Interviewer: The target is the Antitoxin Xre/MbcA/ParS-like toxin-binding domain-containing protein from Lysobacter.

Target sequence: MGSLTPSFQLHDVQSGDARFSSGALTLDTLRAVRNLKFAPEDLQRVLATDRDTVQRVLHHEQEVRPDSDMGAHALRLVRLNRALGDVFGAQHRVQEWLSTWHPELDGRPGDLIHTAVGLQRVLAHIESHAKDFAW

Starting minibinder: SWKEYYANLTAEEREEVIRELKEIYKSLYAILEYLKPIEKELDKRPDDEEARELAEIVNALLDKVEDMAKEVVEILEFLEAQQ

This is the structural model for those sequences.
């Protein structure tokens, strides 16, 4: 059980529709988990799935499919990680921002992103202000 | 243009390329699994300037390897969809 045995598995994409890759979404999801320091319990809440599924995803035993309910939640998490990286450039700056109280959000973003609703609030905030940080 | 190149492979060439790309992916994955615990351990020392600087380097390496892994996966999925 605790082994880090990778399981490479390609997801069958609909004929002519190469919009999203299950493999790429899974890799982006795990990058976001690492960058944003999600505990498995927090990831379970954000992906709206059960503990066993989260463990399989974290151990590369199950892919996150874009055309699933879990995949829709994962896409928002991936968008958040990308938006934070684009805005702040370095992970230590992202972490500083996440740990700071922000009156406009009425909280610390790092606390808020561990629920699906809070994550969406923070994502909307970052995306609506992205041009203000770009220059 | 990489799609044009890979779309024109014979069935035998496609099978061989798929095998080679899967081996490349396994190597990239092994690198990721090697580096992730190192970054996690360094993150436990936020007040240590040297640890913080090294963690940023490891994070940048992880990002590059993850980008390469995504490119490999996208090519593999394109090739698999042509079968």
């Amino acid at each position: 059980m605790g082994s880090l045995t990778p399981s490479f598995q390609l997801h069958d994409v609909q004929s002519g529709d190469a919009r999203f890759s299950s493999g790429a979404l899974t890799l982006d999801t795990l990058r976001a988990v690492r960058n944003l320091k999600f505990a498995p319990e927090d990831l379970q809440r954000v992906l709206a799935t059960d503990r066993d599924t989260v463990q399989r995803v974290l151990h590369h035993e199950q892919e996150v499919r874009p055309d699933s309910d879990m995949g829709a939640h994962a896409l928002r998490l991936v968008r958040l990680n990308r938006a934070l990286g684009d805005v702040f450039g370095a992970q230590h700056r992202v972490q500083e921002w996440l740990s700071t109280w922000h009156p406009e959000l009425d909280g610390r973003p790092g606390d808020l992103i561990h629920t699906a609703v809070g994550l969406q609030r923070v994502l909307a905030h970052i995306e609506s202000h992205a041009k203000d940080f770009a220059w | 243009s990489w799609k044009e190149y890979y779309a024109n492979l014979t069935a035998e060439e496609r099978e061989e390329v798929i095998r080679e790309l899967k081996e490349i992916y396994k190597s990239l994955y092994a690198i990721l699994e090697y580096l992730k615990p190192i970054e996690k351990e360094l993150d436990k020392r936020p007040d240590d300037e040297e640890a913080r600087e090294l963690a940023e380097i490891v994070n940048a390496l992880l990002d590059k390897v993850e980008d390469m892994a995504k490119e490999v996966v996208e090519i593999l999925e394109f090739l698999e969809a042509q079968q």

Designer: The structures and binding outcomes are all computed predictions, with no measurements behind them.

Interviewer: Consider D67A. The binder's Asp67, on helix 3, forms a salt bridge with the target's Arg31. Is the mutation predicted to raise, lower or preserve binding?

Designer: To lower it sharply. The model cannot place the variant reliably. Alanine has no charge to offer Arg31, so that pairing is probably an anchor.

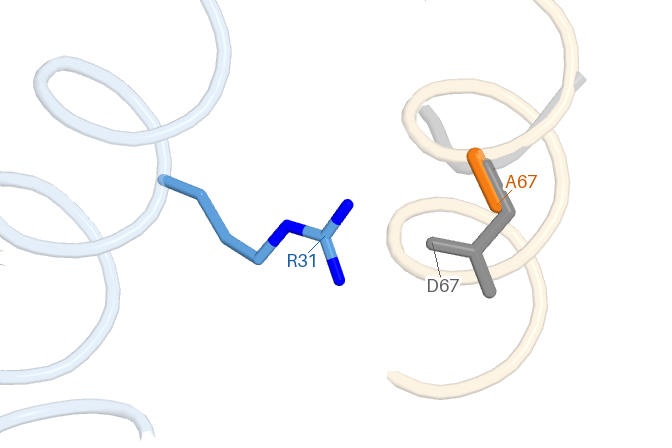
D67A near target Arg31, overlaid on the earlier pose, with the old side chain gray, the new one orange and target residues blue. Throughout, dashed lines are the polar contacts of just the one model drawn; the discussion ignores those that don't recur across predictions.

Interviewer: The binder's Glu77, also on helix 3, rests against target Ser21 and hydrogen-bonds to it and to the Gly23 backbone. What is the predicted verdict on E77Q?

Designer: Strongly unfavourable. Glutamine keeps the Ser21 bond and touches target Leu10, but the pose shifts and the Gly23 bond disappears. A carboxylate may be the better acceptor there.

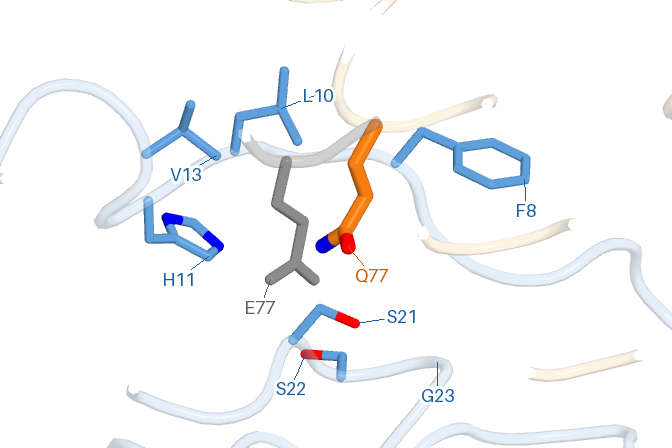
E77Q with target Leu10, Ser21 and Gly23.

Interviewer: Glu56, on the same binder helix, hydrogen-bonds to the side chain and backbone of target His92. Is it correct to expect E56L to outperform the running best?

Designer: No, it is predicted to underperform. Leucine finds no stable contact, the binder moves, and its Asn59 loses a hydrogen bond to target Asn35. This spot seems to need a polar partner.

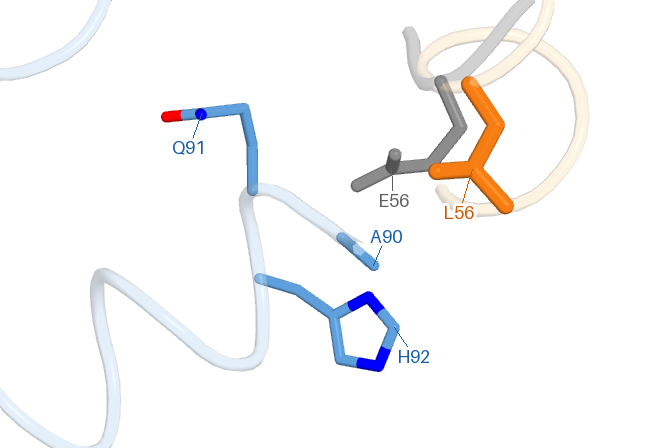
E56L with target Ala90, Gln91 and His92.

Interviewer: The binder's Glu66 lies against target Arg31 and forms salt bridges with both Arg31 and Arg34. Does E66Q outperform the running best in the predictions?

Designer: No, it falls far short, with no dependable pose. Glutamine is nearly the same shape, so the negative charge is probably what counts.

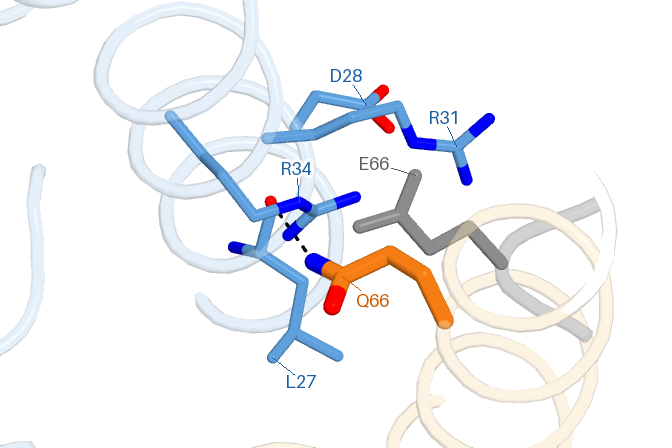
E66Q with target Arg31 and Arg34.

Interviewer: Consider E56H/V73Y. The binder's Glu56 bonds to target His92, and its Val73 sits against target Gly23. Does predicted binding rise, fall or hold?

Designer: It falls steeply. His56 touches target Ala90 instead of His92. Tyr73 hydrogen-bonds to the target's Gly23 backbone and Glu63, but the pose shifts and binder Glu77 loses both its hydrogen bonds. The ring may crowd that end, though either mutation could be responsible.

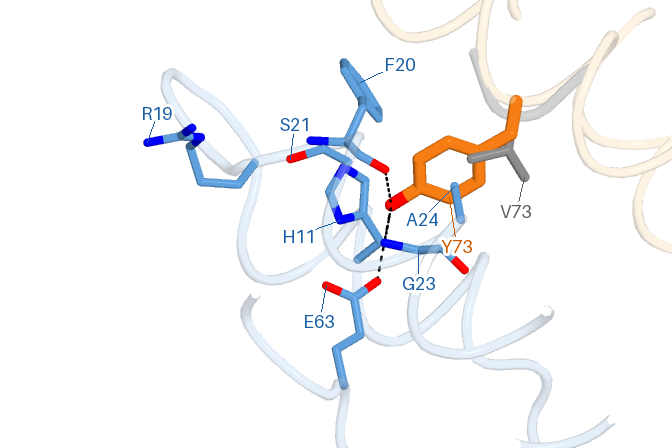
V73Y with target Ser21, Gly23 and Glu63.

Interviewer: E56M/K70L changes that His92 partner along with binder Lys70, which lies across target Ala24, Leu27 and Asp28, pairing with Asp28 but sitting near the like-charged Arg31. Your predicted verdict?

Designer: Unfavourable; binding goes down. Leu70 covers the same three residues without the salt bridge, while Met56 has no lasting contact and the pose moves. The resemblance to E56L suggests that losing His92 could be explanation enough.

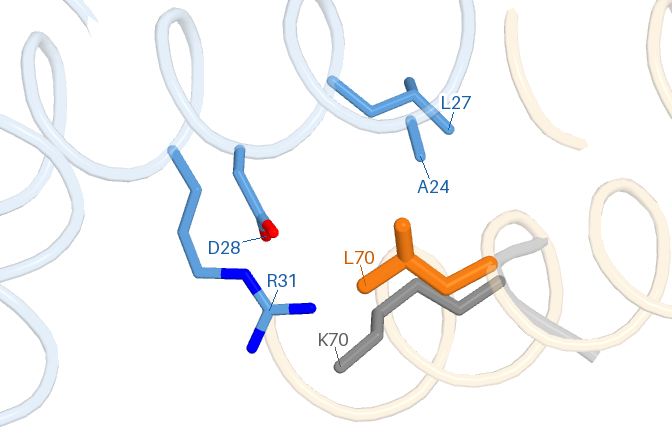
K70L with target Ala24, Leu27, Asp28 and Arg31, the old binder overlaid on the new pose.

Interviewer: The binder's Glu39, on helix 2, pairs with target Arg34, and its Glu66 with Arg31 and Arg34. Is it correct to expect E39R/E66K to beat the running best?

Designer: No, it is predicted to do far worse, and no reliable pose emerges. Both mutations put positive charge beside arginines, so repulsion is likely, though their shares cannot be separated.

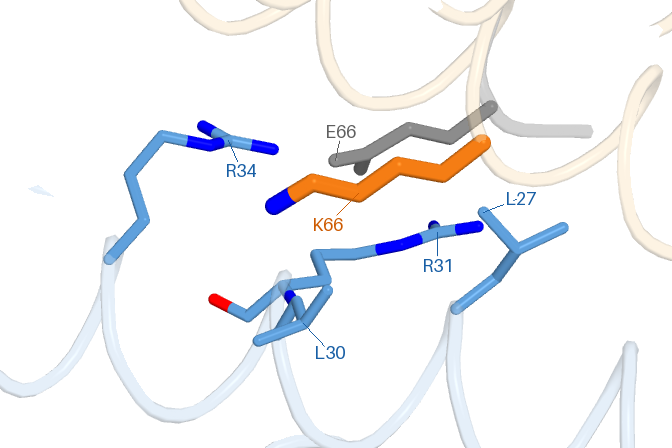
E66K with target Arg31 and Arg34, overlaid on the earlier pose.

Interviewer: Binder Asp43, on helix 2, pairs with target Lys37, and binder Glu77 bonds to target Ser21 and Gly23. Does D43E/E77R outperform the running best in the model?

Designer: No, it underperforms by a wide margin. Glu43 keeps the salt bridge, but Arg77 only grazes target Arg19 and Phe20 in a shifted pose. Given E77Q, I suspect the loss of Glu77.

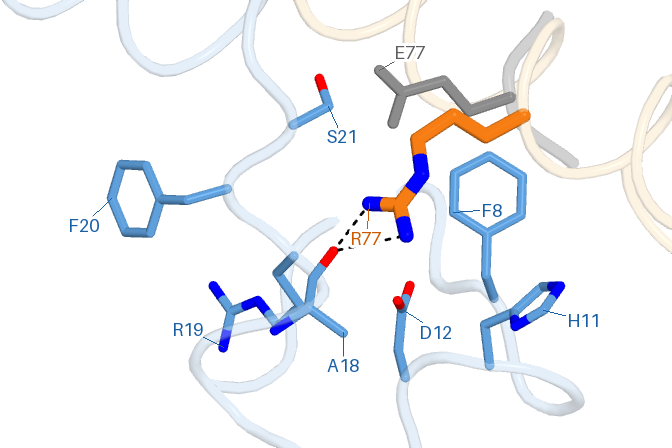
E77R with target Arg19, Phe20 and Ser21, the old binder overlaid on the new pose.

Interviewer: Consider Y5R/L9I. Neither the binder's Tyr5, on helix 1, nor its Leu9, in the following loop, has a steady target contact. Should we expect binding to rise, fall or hold?

Designer: It is predicted to rise, and this becomes the running best. Arg5 only brushes target Pro6 and Ser7, and Ile9 stays uninvolved. But the pose shifts: binder Tyr6 and Glu13 now meet target Leu4, with Tyr6 also bonding to its backbone. The benefit looks indirect, and neither mutation can take sole credit.

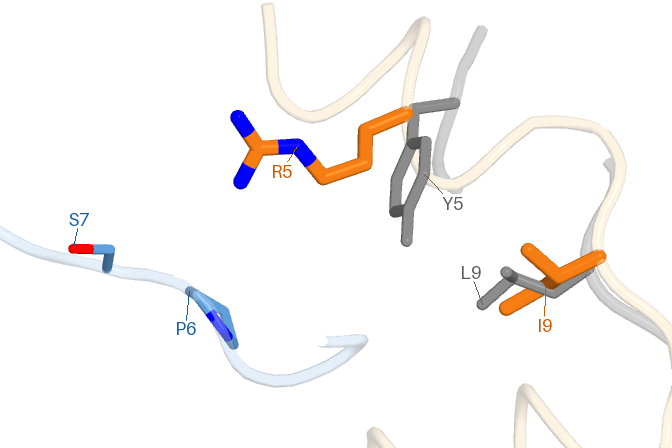
Y5R/L9I with target Pro6 and Ser7, the old binder overlaid on the new pose.

Interviewer: In that design, binder Glu20 on helix 2 hydrogen-bonds to target Thr5, and binder Glu71 on helix 3 skims target Phe8 and Val13. What verdict is predicted for E20R/E71D?

Designer: Unfavourable; binding drops. Neither replacement keeps a steady contact, the pose shifts, and the new contacts with target Leu4 vanish. The pair apparently loosens the hold on the target's N-terminal stretch.

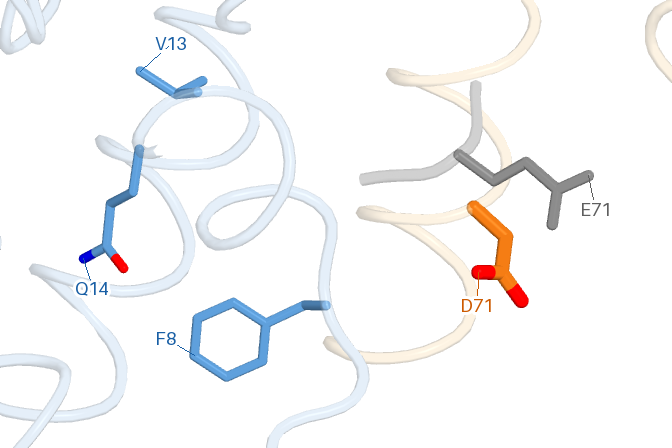
E71D with target Phe8, Val13 and Gln14.

Interviewer: Binder Glu56 now has just its hydrogen bond to the target's His92 side chain. Is it correct to expect E56D to outperform the running best?

Designer: Yes, it is predicted to, and it is carried forward. Aspartate nestles against His92 and bonds to both its side chain and backbone, while binder Asn59 gains contact with target Gln91. The shorter acid probably allows a closer fit.

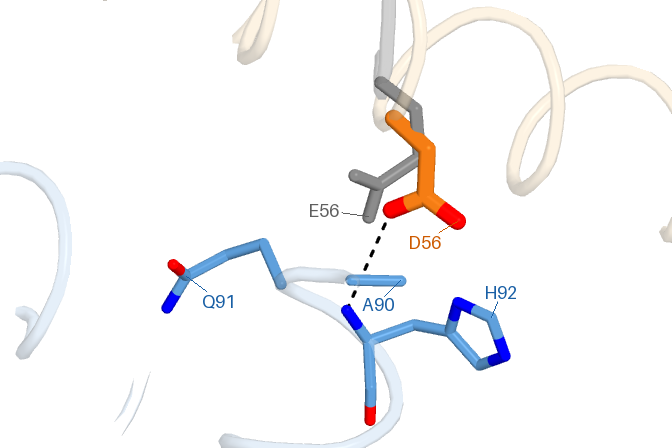
E56D with target Ala90, Gln91 and His92.

Interviewer: D56Q/D67E changes that aspartate and the one paired with target Arg31. Does it outperform the running best in predicted binding?

Designer: No, it does far worse. Gln56 retains only the side-chain bond to His92. Glu67 still pairs with Arg31, but the pose shifts, and binder Arg52 and Glu74 lose touch with target His92 and Gly16, respectively. Longer side chains may upset the spacing, though this trial cannot say which matters.

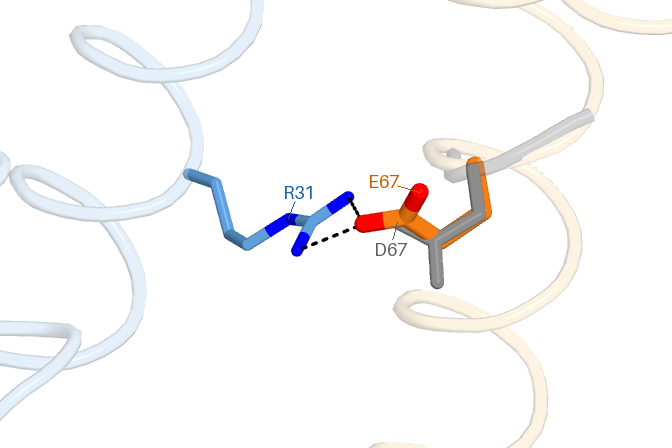
D67E with target Arg31.

Interviewer: Consider E74M. The binder's Glu74, on helix 3, rests against target Gly16 and Ser21. Is binding predicted to go up, go down or stay level?

Designer: To go up, making this the running best. Methionine lies against target Gly16 and Ala24. The glutamate had no salt bridge or hydrogen bond to the target, so a flexible nonpolar chain plausibly suits these small residues better.

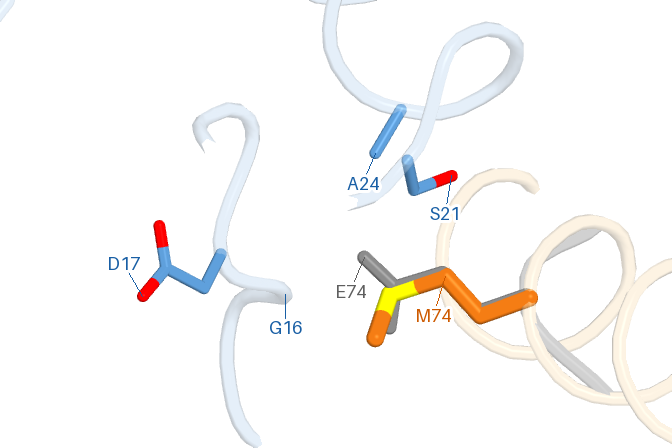
E74M with target Gly16, Ser21 and Ala24, the old binder overlaid on the new pose.

Interviewer: Binder Lys70 now also bonds to the target's Gly16 backbone, still pairs with Asp28, and sits near Arg31 and Arg82. Binder Val72 touches target Phe8. What is the predicted verdict on K70V/V72T?

Designer: Neutral; binding is flat, so the running best stays. Val70 keeps contact with target Ala24 and Leu27, while Thr72 hardly reaches Phe8. Relief from nearby positive charges may offset the lysine's lost bonds.

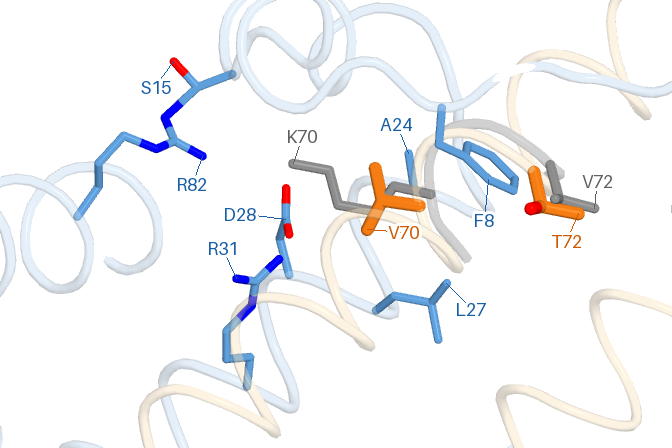
K70V/V72T with target Phe8, Ala24, Leu27 and Asp28.

Interviewer: The binder's Glu13, on helix 2, leans on target Leu4. Is it correct to expect E13D to beat the running best?

Designer: No, predicted performance is on par. Aspartate still reaches Leu4, so the extra length seems unnecessary.

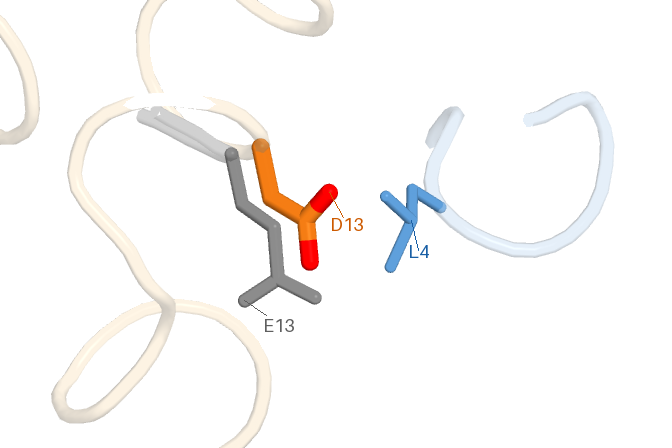
E13D with target Leu4.

Interviewer: Binder Val17, one turn along, also touches target Leu4. Does V17A outperform the running best in the model?

Designer: No, they perform alike. Alanine scarcely reaches Leu4, and binder Met74 trades target Gly16 for Asp17. Other binder residues around Leu4 may make the valine dispensable.

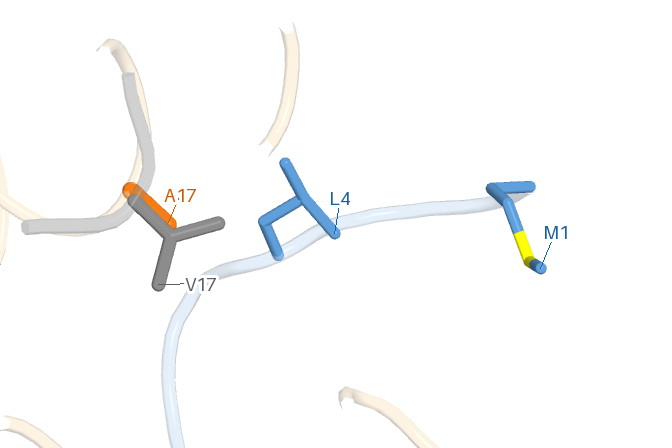
V17A with target Met1 and Leu4.

Interviewer: Consider R5L. In the running best, binder Arg5 bonds to the target's Ser3 backbone and lies against Leu4. Does predicted binding rise, fall or hold?

Designer: It holds. Leucine loses the bond and only grazes Leu4, which suggests that the earlier gain from Y5R/L9I does not depend on arginine's own contacts.

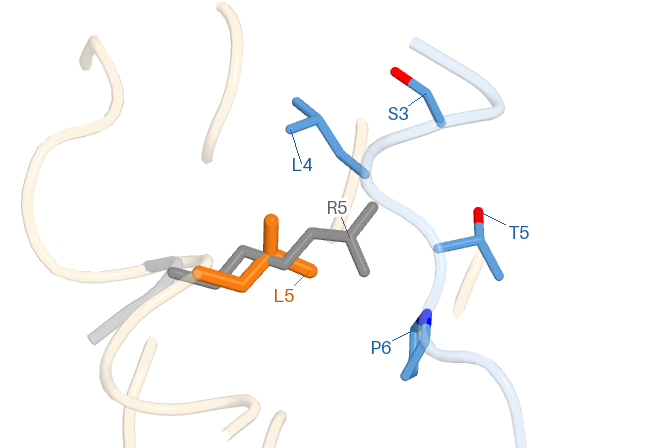
R5L with target Ser3, Leu4, Thr5 and Pro6.

Interviewer: Binder Leu21, on helix 2, touches target Pro6, while binder Leu76, on helix 3, has no stable target contact. What verdict is predicted for L21F/L76I?

Designer: Neutral, and the running best is unchanged. Phe21 still meets Pro6, and Ile76 stays clear of the target. Both remain hydrophobic and apparently serve much as before.

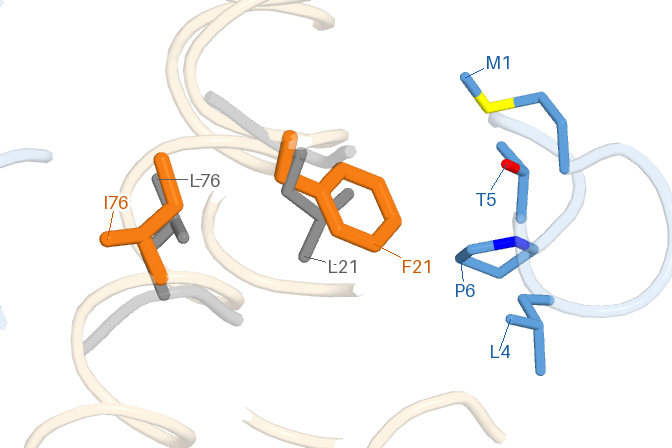
L21F/L76I with target Leu4, Thr5 and Pro6.

Interviewer: Binder Glu39 pairs with target Arg34. Binder Glu77 bonds to target Ser21 and Gly23, close to the target's like-charged Glu63. Is it correct to expect E39W/E77L to outperform the running best?

Designer: No, predicted binding is far weaker, and the binder adopts a different pose. Trp39 lies against Arg34 without a salt bridge, and Leu77 just brushes Ser21. Nonpolar contact seems a poor substitute for those polar bonds, though the two losses cannot be weighed separately.

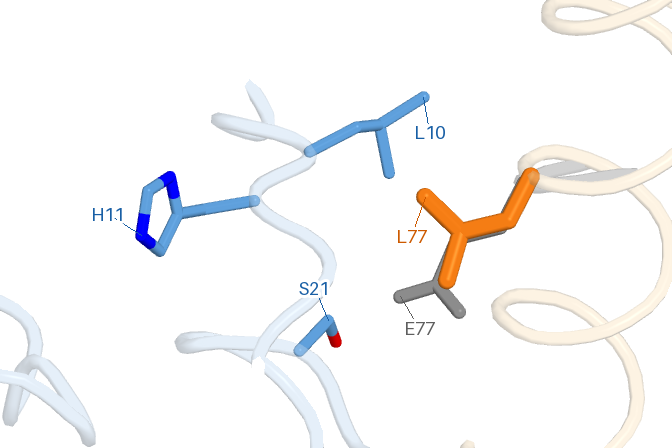
E77L with target Leu10, His11 and Ser21, the old binder overlaid on the new pose.

Interviewer: Which design comes out best overall?

Designer: The one carrying Y5R/L9I/E56D/E74M. It has a confidently modelled interface and is predicted to bind far better than the start.

Final sequence: SWKERYANITAEEREEVIRELKEIYKSLYAILEYLKPIEKELDKRPDDEEARELADIVNALLDKVEDMAKEVVMILEFLEAQQ

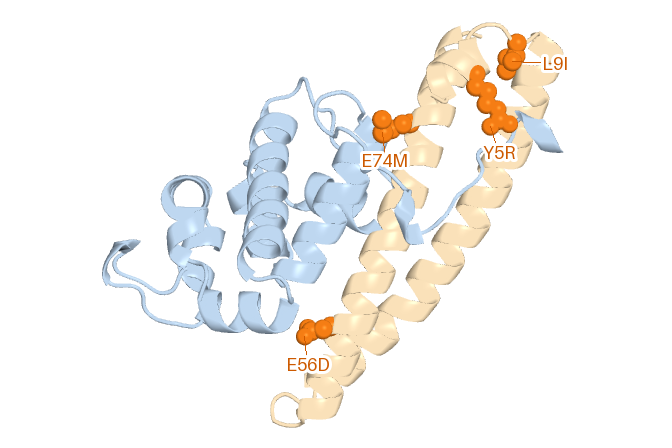
The final complex, with the target pale blue, the binder pale orange and side chains that differ from the start as orange spheres.

Interviewer: What does this target want from a binder?

Designer: The predictions favour acids along helix 3: Glu66 and Asp67 facing the target's Arg31 and Arg34, Glu77 at its Ser21 and Gly23, and the short Asp56 at its His92. Binder Glu39 and Asp43 add salt bridges to target Arg34 and Lys37, though neither is tested alone.

They also favour nonpolar Met74 against target Gly16 and Ala24, and a pose that brings the binder's first two helices against target Leu4, Thr5 and Pro6. Binder positions 5, 13, 17, 21, 70, 72 and 76 tolerate the substitutions tried on the final design.

The main things to avoid are removing the charge at binder positions 66, 67 or 77, even with a similarly shaped amide, and putting a hydrophobic side chain at 56. Reversed charges facing the arginines and a bulky ring at 73 also look risky, although that evidence comes only from paired mutations.